Target, the response regulatory domain of Blue-light-activated protein from Pseudomonas syringae pv. tomato: RILIVEDRPDVAELAKMVLDDYGYVSEIVLNAREALKKFESGNMYDLLFTDLIMPGGMNGVMLAREVRRRYPKVKVLLTTGYAESSIERTDIGGSEFDVVSKPCMPHDLARKVRQVL
Starting binder, a 73-residue minibinder: NNLNGITLPELEEALRKFPIYVGAFLYLFFEYRREREEANGEPTEEDEREDERMFREQMGYIIRRFIRFLLGQ

Here is the predicted structure of the unmutated complex.
């Protein structure tokens, strides 16, 4: 069971299409606050799949840290664009979370999800 | 030929959904290219080949998914 956090509904639907094809059950929310509400309502997820950068208050790294702190069994996978991938070279926190680029090949997304779980 | 395996509402949903998938991919693809150009300048020939492969594979995946849906798979 995967919770998808992505502020653009069209991008979220594309990710869900790929994950559904590989047999995952997934649910979409459009921001970090809605994601936290899902967890606080007692919903159980195996993976948090979140965009690294989202407009508004809480970004994906902050969301991931909060979820890991409150729900340590939940795995995390972040998505990044090109600019964020370049920032990874500076290693300001090490590899705190697993990351996949967007866009990425569907089989690469599925493989990364399998590796994290 | 299993073209009769799809209802009108199912066809209408597919026609609504698959343009969304295409639009989302195109947005991400050109956003990625733009960000790379801003950071590094003009794309190299290797960049262009990799971009072409990504475009072909992703678009092909979406198209094959659409065709499978029309065939009831």
């Amino acid at each position: 069971r995967i919770l998808i956090v992505e502020d653009r509904p069209d991008v979220a639907e594309l990710a869900k299409m790929v994950l559904d094809d590989y047999g995952y059950v997934s649910e979409i929310v459009l921001n970090a606050r809605e994601a936290l509400k899902k967890f606080e309502s007692g919903n159980m997820y195996d993976l948090l799949f979140t965009d690294l950068i989202m407009p508004g208050g809480m970004n994906g790294v902050m969301l991931a840290r909060e979820v890991r702190r409150r729900y340590p069994k939940v795995k995390v996978l972040l998505t990044t664009g090109y600019a964020e991938s370049s920032i990874e070279r500076t290693d300001i926190g090490g590899s705190e979370f697993d990351v996949v680029s967007k866009p990425c090949m569907p089989h690469d997304l599925a493989r990364k999800v399998r590796q994290v779980l | 030929n299993n073209l009769n395996g799809i209802t009108l509402p199912e066809l209408e949903e597919a026609l609504r959904k698959f343009p969304i998938y295409v639009g989302a991919f195109l947005y991400l693809f050109f956003e990625y290219r733009r960000e790379r150009e801003e950071a590094n300048g003009e794309p190299t020939e290797e960049d262009e080949r990799e971009d072409e492969r990504m475009f072909r594979e992703q678009m092909g995946y979406i198209i094959r998914r659409f065709i499978r849906f029309l065939l009831g798979q």

Every structure and every outcome below is computed from modelled complexes of binder and target; nothing here has been measured.

### Trial 1: Ile20, Tyr27 and Ile62

Q: The starting design is the reference. Its first helix places Ile20 against target Asp10 and Tyr27 against target Arg8, while Ile62 on the second helix rests on target Leu14. What follows from isoleucine 20 to glutamine, tyrosine 27 to glutamate and isoleucine 62 to serine, made together?

A: The modelled interface deteriorates, and the reference stays as it is. The prediction no longer settles on a pose that can be trusted, so the new contacts can't be read. One likely factor is the loss of greasy surface, since serine offers target Leu14 far less than isoleucine does. The three substitutions are not separated, so none can be blamed alone.

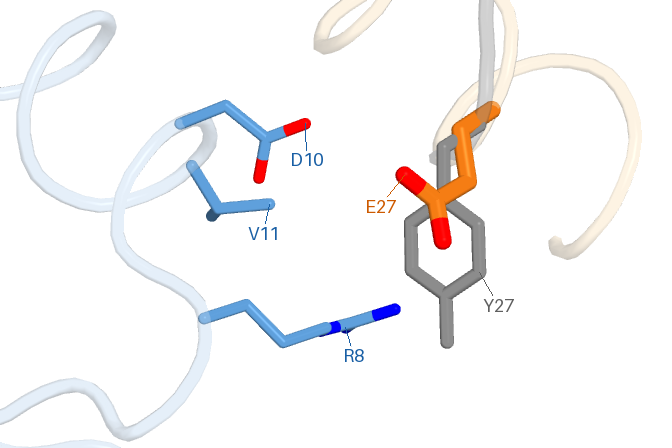
Tyrosine 27 to glutamate, with the old side chain in gray, the new one in orange and target residues Arg8, Asp10 and Val11 in blue. The close-ups each come from a single predicted structure, whose polar contacts are dashed; a bond that most other predictions lack is treated as absent in the text.

### Trial 2: Phe25 and Met54

Q: On the first helix of the reference, Phe25 lies against target Pro103. On the second, Met54 covers target Cys104 and Met105. How does the design respond to phenylalanine 25 to methionine plus methionine 54 to phenylalanine?

A: The modelled interface neither improves nor deteriorates, and the substitutions are not kept. Met25 leaves target Pro103 and makes only a marginal contact with target Leu14. Phe54 keeps both of its old neighbours and adds target Pro103. Elsewhere, binder Ala39 gains target Tyr82 and Tyr61 loses its packing on target Asp21. A plausible reading is that one large nonpolar side chain takes over from the other at Pro103, leaving little net change.

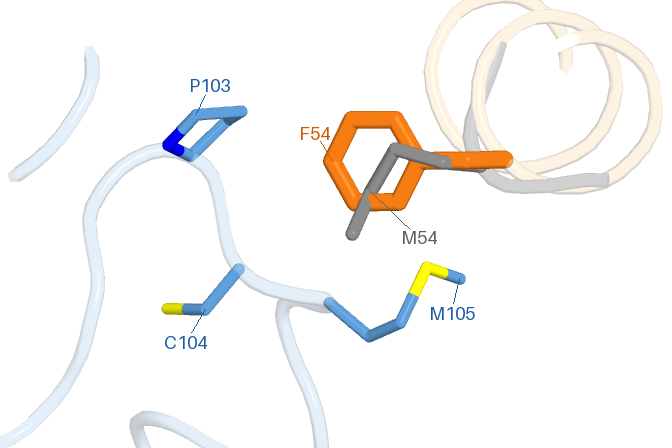
Methionine 54 to phenylalanine, beside target residues Pro103, Cys104 and Met105.

### Trial 3: Pro19, Glu48 and Tyr61

Q: Pro19 on the first helix and Glu48 on the second have no steady contact with the target. Tyr61, on the second helix, packs on target Met17, Asp21 and Pro106 and hydrogen-bonds to Asp21. What do proline 19 to leucine, glutamate 48 to arginine and tyrosine 61 to phenylalanine do together?

A: The modelled interface improves, and all three substitutions are carried forward into a new reference. Leu19 and Arg48 still touch nothing steadily. Phe61 gives up the hydrogen bond but now also packs on target Val18 and Tyr22. Nearby, binder Arg68 gains a salt bridge with target Asp21, while Arg65 loses its packing there. The likely reason is that a fully nonpolar ring suits this largely greasy patch, though the trial doesn't isolate position 61.

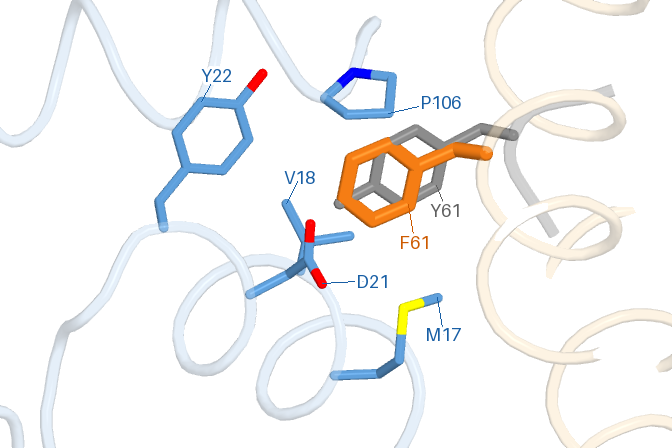
Tyrosine 61 to phenylalanine, among target residues Met17, Val18, Asp21, Tyr22 and Pro106.

### Trial 4: Ala24 and Ile62

Q: Ala24, a small residue on the first helix, sits close against target Asp10, Val11 and Leu14. Ile62 again rests on target Leu14. What is the effect of alanine 24 to glutamate with isoleucine 62 to valine?

A: This time the modelled interface deteriorates badly, and the reference is unchanged. No dependable pose remains from which to read contacts. Glutamate is much larger than alanine and carries the same negative charge as target Asp10, so crowding and repulsion at position 24 are the probable trouble. Valine for isoleucine is a milder change, but its share is not known.

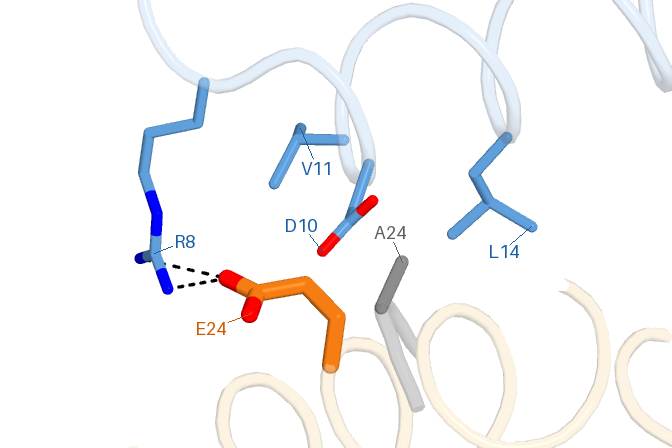
Alanine 24 to glutamate, facing target residues Arg8, Asp10, Val11 and Leu14.

### Trial 5: Phe29, Tyr32 and Arg68

Q: On the first helix, Phe29 only grazes target Pro103, whereas Tyr32 packs on target Tyr82 and Pro103. On the second helix, Arg68 holds its salt bridge with target Asp21. What happens with phenylalanine 29 to proline, tyrosine 32 to glutamate and arginine 68 to histidine?

A: A large loss: the modelled interface deteriorates, and none of the three is adopted. The model gives no reliable placement for the new side chains. Proline fits poorly inside a helix, so disruption of the first helix is a reasonable suspicion. The substitutions at 32 and 68 also remove an aromatic ring and a firm positive charge, and the trial can't apportion the damage.

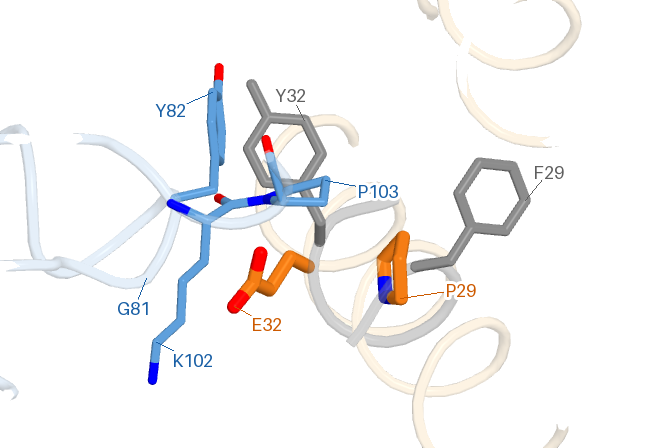
Tyrosine 32 to glutamate and phenylalanine 29 to proline, near target residues Gly81, Tyr82, Lys102 and Pro103.

### Trial 6: Asn1 and Phe29

Q: Asn1 lies in the loop at the start of the binder, away from the target. Phe29 makes its slight contact with target Pro103. Does anything change with asparagine 1 to proline and phenylalanine 29 to tyrosine?

A: The modelled interface stays about level, so the reference is retained. Pro1 remains clear of the target, and Tyr29 touches target Pro103 as lightly as phenylalanine did. Tyrosine keeps the aromatic ring and adds only a hydroxyl, which probably explains why so little shifts at this marginal position.

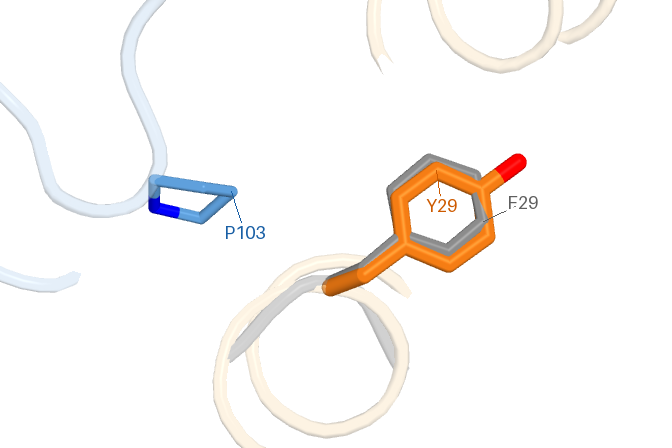
Phenylalanine 29 to tyrosine, by target residue Pro103.

### Trial 7: Leu28, Arg36 and Met54

Q: Leu28 sits mid-way along the first helix, against target Val11, Lys102 and Pro103. Arg36, further along, packs on target Tyr82. Met54, on the second helix, now covers target Pro103, Cys104 and Met105. How does the reference take leucine 28 to isoleucine, arginine 36 to isoleucine and methionine 54 to tryptophan?

A: Badly. The modelled interface deteriorates by a wide margin, and the reference stands. With no trustworthy pose, the contacts can't identify the cause. Tryptophan is much bulkier than methionine and may crowd its site, but the changes at 28 and 36 are equally open to suspicion.

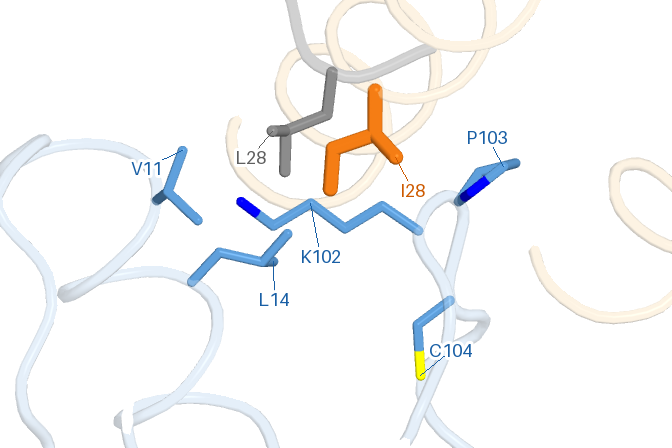
Leucine 28 to isoleucine, against target residues Val11, Leu14, Lys102, Pro103 and Cys104.

### Trial 8: Tyr27, Phe29 and Glu57

Q: Tyr27 packs on target Arg8, Phe29 brushes target Pro103, and Glu57 on the second helix packs on target Met105. What do tyrosine 27 to methionine, phenylalanine 29 to tyrosine and glutamate 57 to leucine bring?

A: No real change: the modelled interface holds steady, and the substitutions are dropped. All three new side chains keep the target neighbours of the old ones, and binder Glu31 gains a salt bridge with target Arg8. Methionine and leucine are sizeable nonpolar residues, which probably lets them preserve the packing at 27 and 57. The extra salt bridge brings no visible gain.

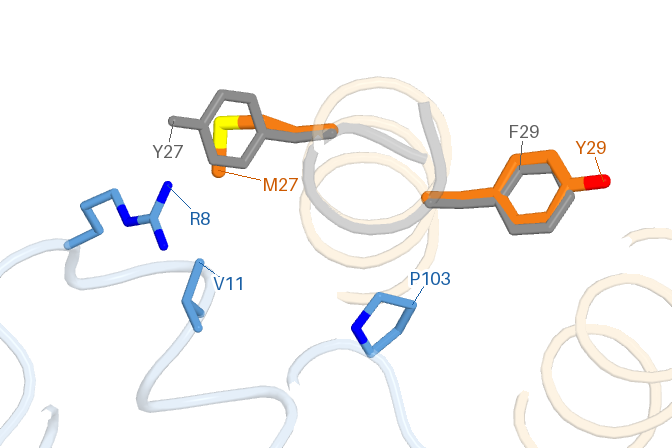
Tyrosine 27 to methionine and phenylalanine 29 to tyrosine, with target residues Arg8, Val11 and Pro103.

### Trial 9: Phe25, Leu28 and Glu57

Q: Phe25 packs on target Pro103, Leu28 on target Val11, Lys102 and Pro103, and Glu57 on target Met105. What results from phenylalanine 25 to isoleucine, leucine 28 to valine and glutamate 57 to arginine?

A: The reference survives untouched, because the modelled interface deteriorates severely. Again no pose is firm enough to show new contacts. Isoleucine and valine are both smaller than the residues they replace, so thinner packing around target Pro103 may contribute. The reversal of charge at position 57 came in the same trial and can't be ruled out.

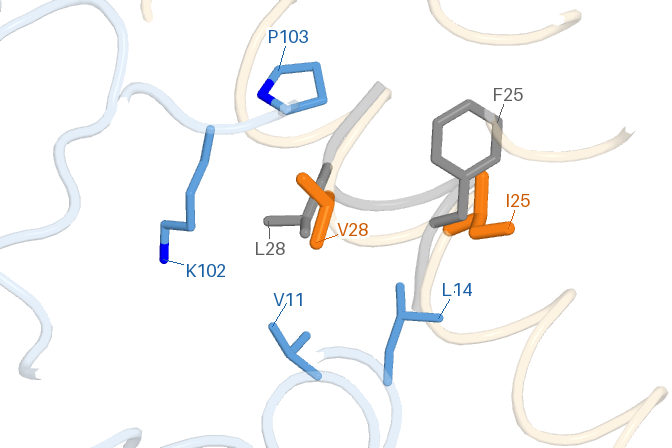
Leucine 28 to valine and phenylalanine 25 to isoleucine, near target residues Val11, Leu14, Lys102 and Pro103.

### Trial 10: Glu35 and Ala39

Q: Towards the end of the first helix, the side chain of Glu35 hydrogen-bonds to the backbone of target Tyr82 and also packs on that residue. Ala39 barely reaches target Tyr82. What do glutamate 35 to arginine and alanine 39 to glutamate do?

A: The modelled interface comes out about even, and the reference is kept. Arg35 still packs on target Tyr82 but loses the hydrogen bond, while Glu39 packs on Tyr82 more fully than alanine did. The gain in packing may offset the lost bond. Since the two changes were made together, this remains a guess.

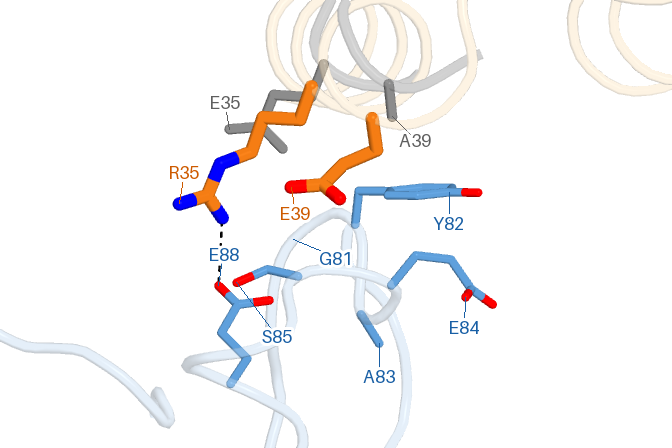
Glutamate 35 to arginine and alanine 39 to glutamate, around target residues Gly81, Tyr82, Ala83, Glu84, Ser85 and Glu88.

### Trial 11: Phe29 and Gln58

Q: Phe29 has its faint contact with target Pro103, and Gln58 on the second helix packs on target Pro106. What is the result of phenylalanine 29 to tyrosine with glutamine 58 to methionine?

A: The modelled interface improves, and both substitutions enter the reference. The listed contacts are unchanged: Tyr29 still grazes target Pro103, and Met58 still packs on target Pro106. Methionine is nonpolar where glutamine is polar, so it probably suits the proline better. Tyrosine 29 made no difference in two earlier combinations, which points towards position 58 without proving it.

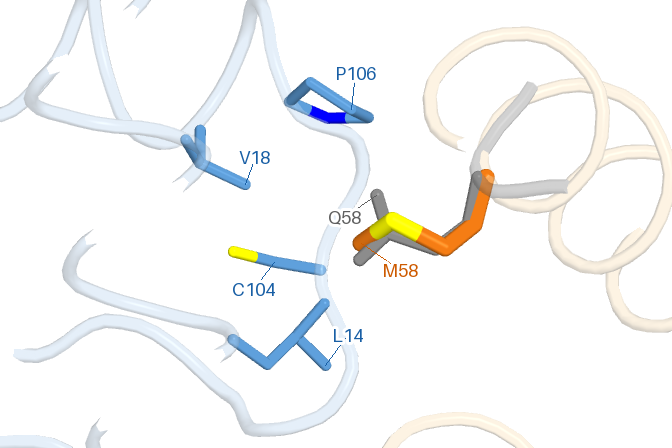
Glutamine 58 to methionine, beside target residues Leu14, Val18, Cys104 and Pro106.

### Trial 12: Glu12 and Glu42

Q: Glu12 on the first helix and Glu42 in the loop between the helices both lack steady contact with the target. What happens with glutamate 12 to arginine and glutamate 42 to proline?

A: The modelled interface is essentially unmoved, so neither substitution is carried forward. Arg12 and Pro42 make no steady target contact either. With both positions away from the interface, a flat result is unsurprising.

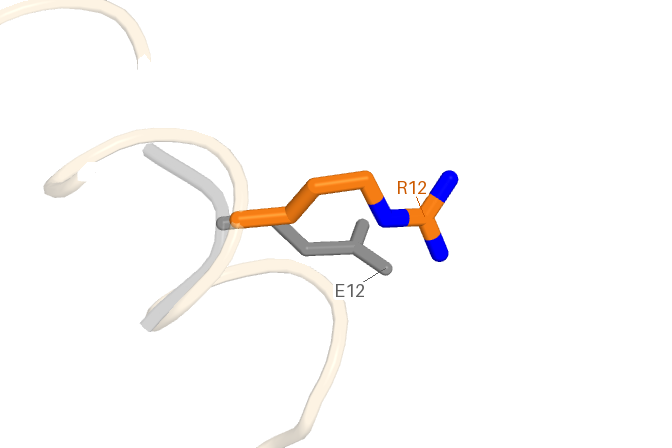
Glutamate 12 to arginine, with no target residue close enough to be drawn.

### Trial 13: Arg36, Phe61 and Arg65

Q: Arg36 packs on target Tyr82. Phe61 packs on target Met17, Val18, Asp21, Tyr22 and Pro106. Arg65, one turn further along the second helix, packs on target Met17 and forms a salt bridge with target Asp21. What do arginine 36 to methionine, phenylalanine 61 to leucine and arginine 65 to leucine do?

A: The modelled interface deteriorates heavily, and the reference stays. Here the contacts can be read. Met36 keeps target Tyr82, Leu61 loses Tyr22, and Leu65 keeps Met17 without the salt bridge. New packing by binder Glu57 and Met58 doesn't compensate, and Ala24 and Glu35 each lose a contact. Leucine lacks the broad ring of phenylalanine, which may weaken the patch at 61, but the three effects remain entangled.

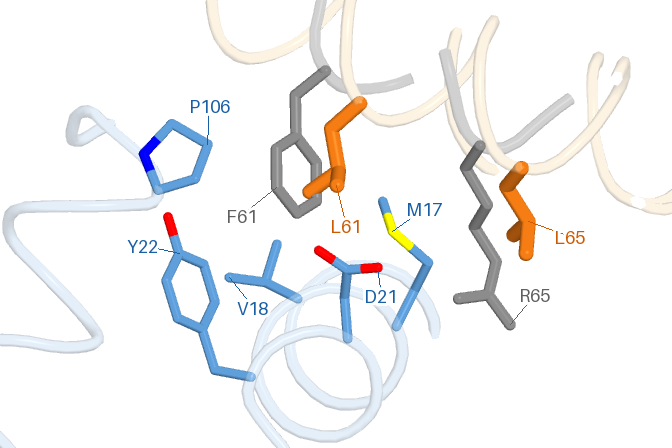
Phenylalanine 61 to leucine and arginine 65 to leucine, among target residues Met17, Val18, Asp21, Tyr22 and Pro106.

### Trial 14: Ala24, Arg53 and Glu57

Q: Ala24 packs on target Asp10, Val11 and Leu14, while Arg53 and Glu57 on the second helix both pack on target Met105. How does the design fare with alanine 24 to histidine, arginine 53 to lysine and glutamate 57 to aspartate?

A: Far worse than the reference, which is kept: the modelled interface deteriorates and the pose becomes unreliable. Lysine and aspartate preserve the charges at 53 and 57, whereas histidine is much bigger than alanine. Crowding at position 24 is therefore the leading suspicion, though not an isolated finding.

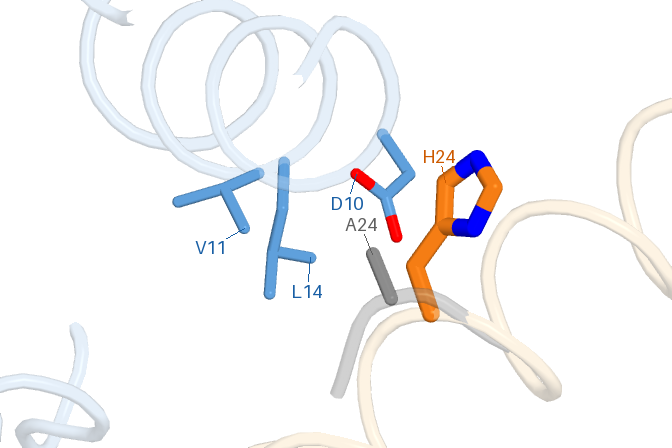
Alanine 24 to histidine, against target residues Asp10, Val11 and Leu14.

### Trial 15: Leu28 and Glu35

Q: Leu28 packs on target Val11, Lys102 and Pro103. Glu35 packs on target Tyr82 and hydrogen-bonds to its backbone. What comes of leucine 28 to proline and glutamate 35 to glutamine?

A: The modelled interface deteriorates sharply, leaving the reference in place. Pro28 retains only a faint contact with target Pro103, and Gln35 packs on target Tyr82 without the hydrogen bond. Tyr29 gains packing on target Pro103, but Tyr27 loses target Arg8 and Met54 loses target Cys104. Proline inside the helix is the likelier culprit, because an earlier pair that included arginine 35 also lost the hydrogen bond and held level.

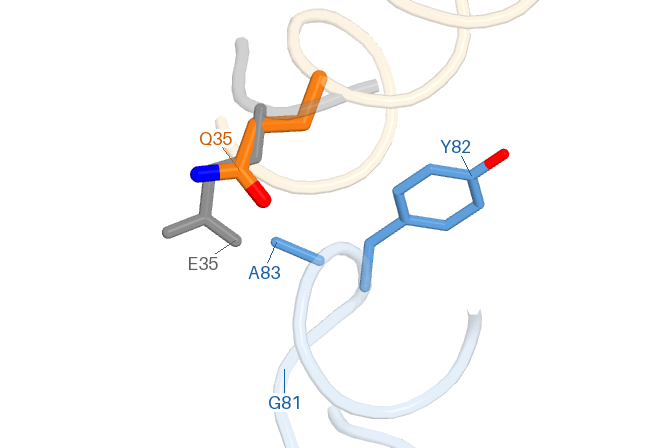
Glutamate 35 to glutamine, near target residues Gly81, Tyr82 and Ala83.

### Trial 16: Ala24, Glu35 and Phe61

Q: Ala24 nestles against target Asp10, Val11 and Leu14, Glu35 engages target Tyr82, and Phe61 fills the patch formed by target Met17, Val18, Asp21, Tyr22 and Pro106. What is the effect of alanine 24 to isoleucine, glutamate 35 to aspartate and phenylalanine 61 to aspartate?

A: Another steep drop: the modelled interface deteriorates, no confident arrangement survives, and the reference is unchanged. Aspartate at 61 replaces a large nonpolar ring with a small negative charge beside target Asp21, so lost packing and repulsion are both plausible. The added bulk at position 24 may also hurt.

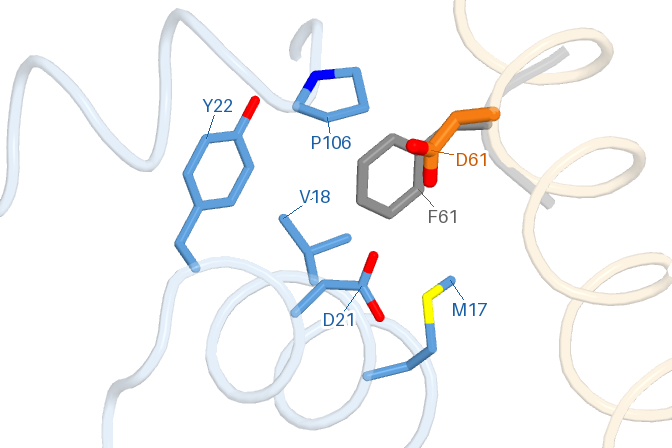
Phenylalanine 61 to aspartate, laid onto the earlier design's pose, with target residues Met17, Val18, Asp21, Tyr22 and Pro106.

### Trial 17: Glu12, Ala14 and Arg64

Q: Glu12 and Ala14 on the first helix and Arg64 on the second all lack steady contact with the target. What do glutamate 12 to arginine, alanine 14 to glutamate and arginine 64 to asparagine do?

A: The modelled interface improves, and all three substitutions join the reference. None of the new side chains touches the target steadily, and binder Arg65 even loses its salt bridge with target Asp21. The contacts don't explain the gain. Arginine 12 changed nothing when paired with proline 42, so the other two substitutions, or the combination, may matter more.

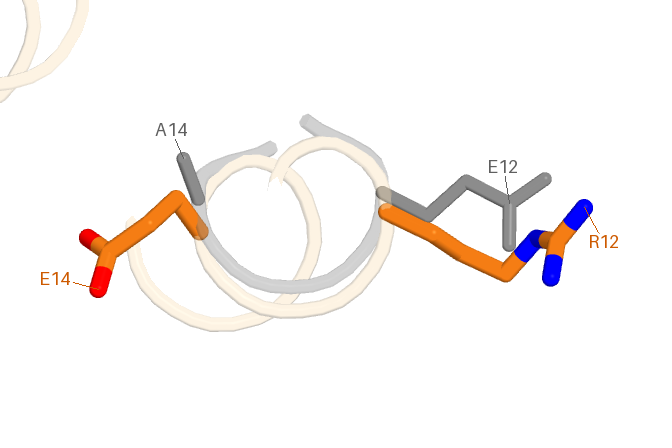
Glutamate 12 to arginine and alanine 14 to glutamate, with no target residue close enough to be drawn.

### The final design

The reference after this trial is the overall best, and its predicted interface is far better than that of the start. It carries leucine 19, arginine 48, phenylalanine 61, tyrosine 29, methionine 58, arginine 12, glutamate 14 and asparagine 64.

Final binder: NNLNGITLPELREELRKFLIYVGAFLYLYFEYRREREEANGEPTEEDRREDERMFREMMGFIINRFIRFLLGQ

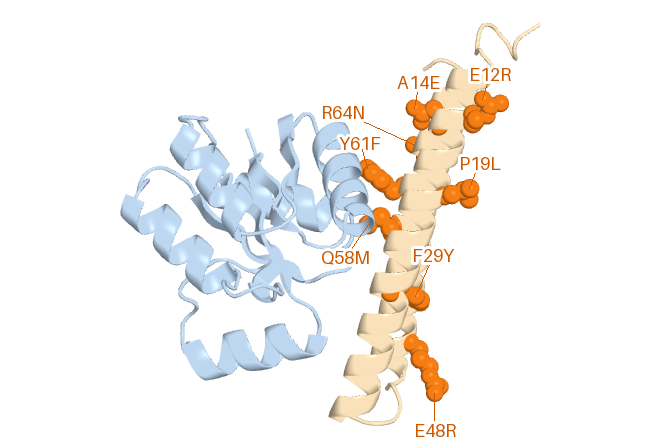
The whole final complex, with the target in pale blue, the binder in pale orange and the side chains that differ from the start as orange spheres.

### What this target wants from a binder

The predictions favor two helices that present mostly nonpolar side chains, with charge at selected places. On the second helix, position 61 appears to want a large aromatic ring: phenylalanine arrived with an improvement, while leucine and aspartate came in combinations that fell far behind. Methionine at 58 suits target Pro106, and 54 accepts methionine or phenylalanine, with tryptophan doubtful. Isoleucine at 62 is best left alone. Arg68 offers target Asp21 a positive partner, whereas the salt bridge from Arg65 is lost in the best design.

On the first helix, position 24 seems to need something small, since glutamate, histidine and isoleucine all appeared in large losses. Leucine is the safest choice at 28, where isoleucine, valine and proline fared no better. Tyr32 and Arg36 are worth keeping against target Tyr82. Position 27 tolerates methionine, and 29 tolerates tyrosine.

The predictions advise against proline inside the helices, bulk at 24 and negative charge near target Asp10 or Asp21. Most of these lessons come from grouped substitutions, so they are leads to test one at a time. Positions away from the target deserve attention too, because the last improvement came from three of them for reasons the contacts don't reveal.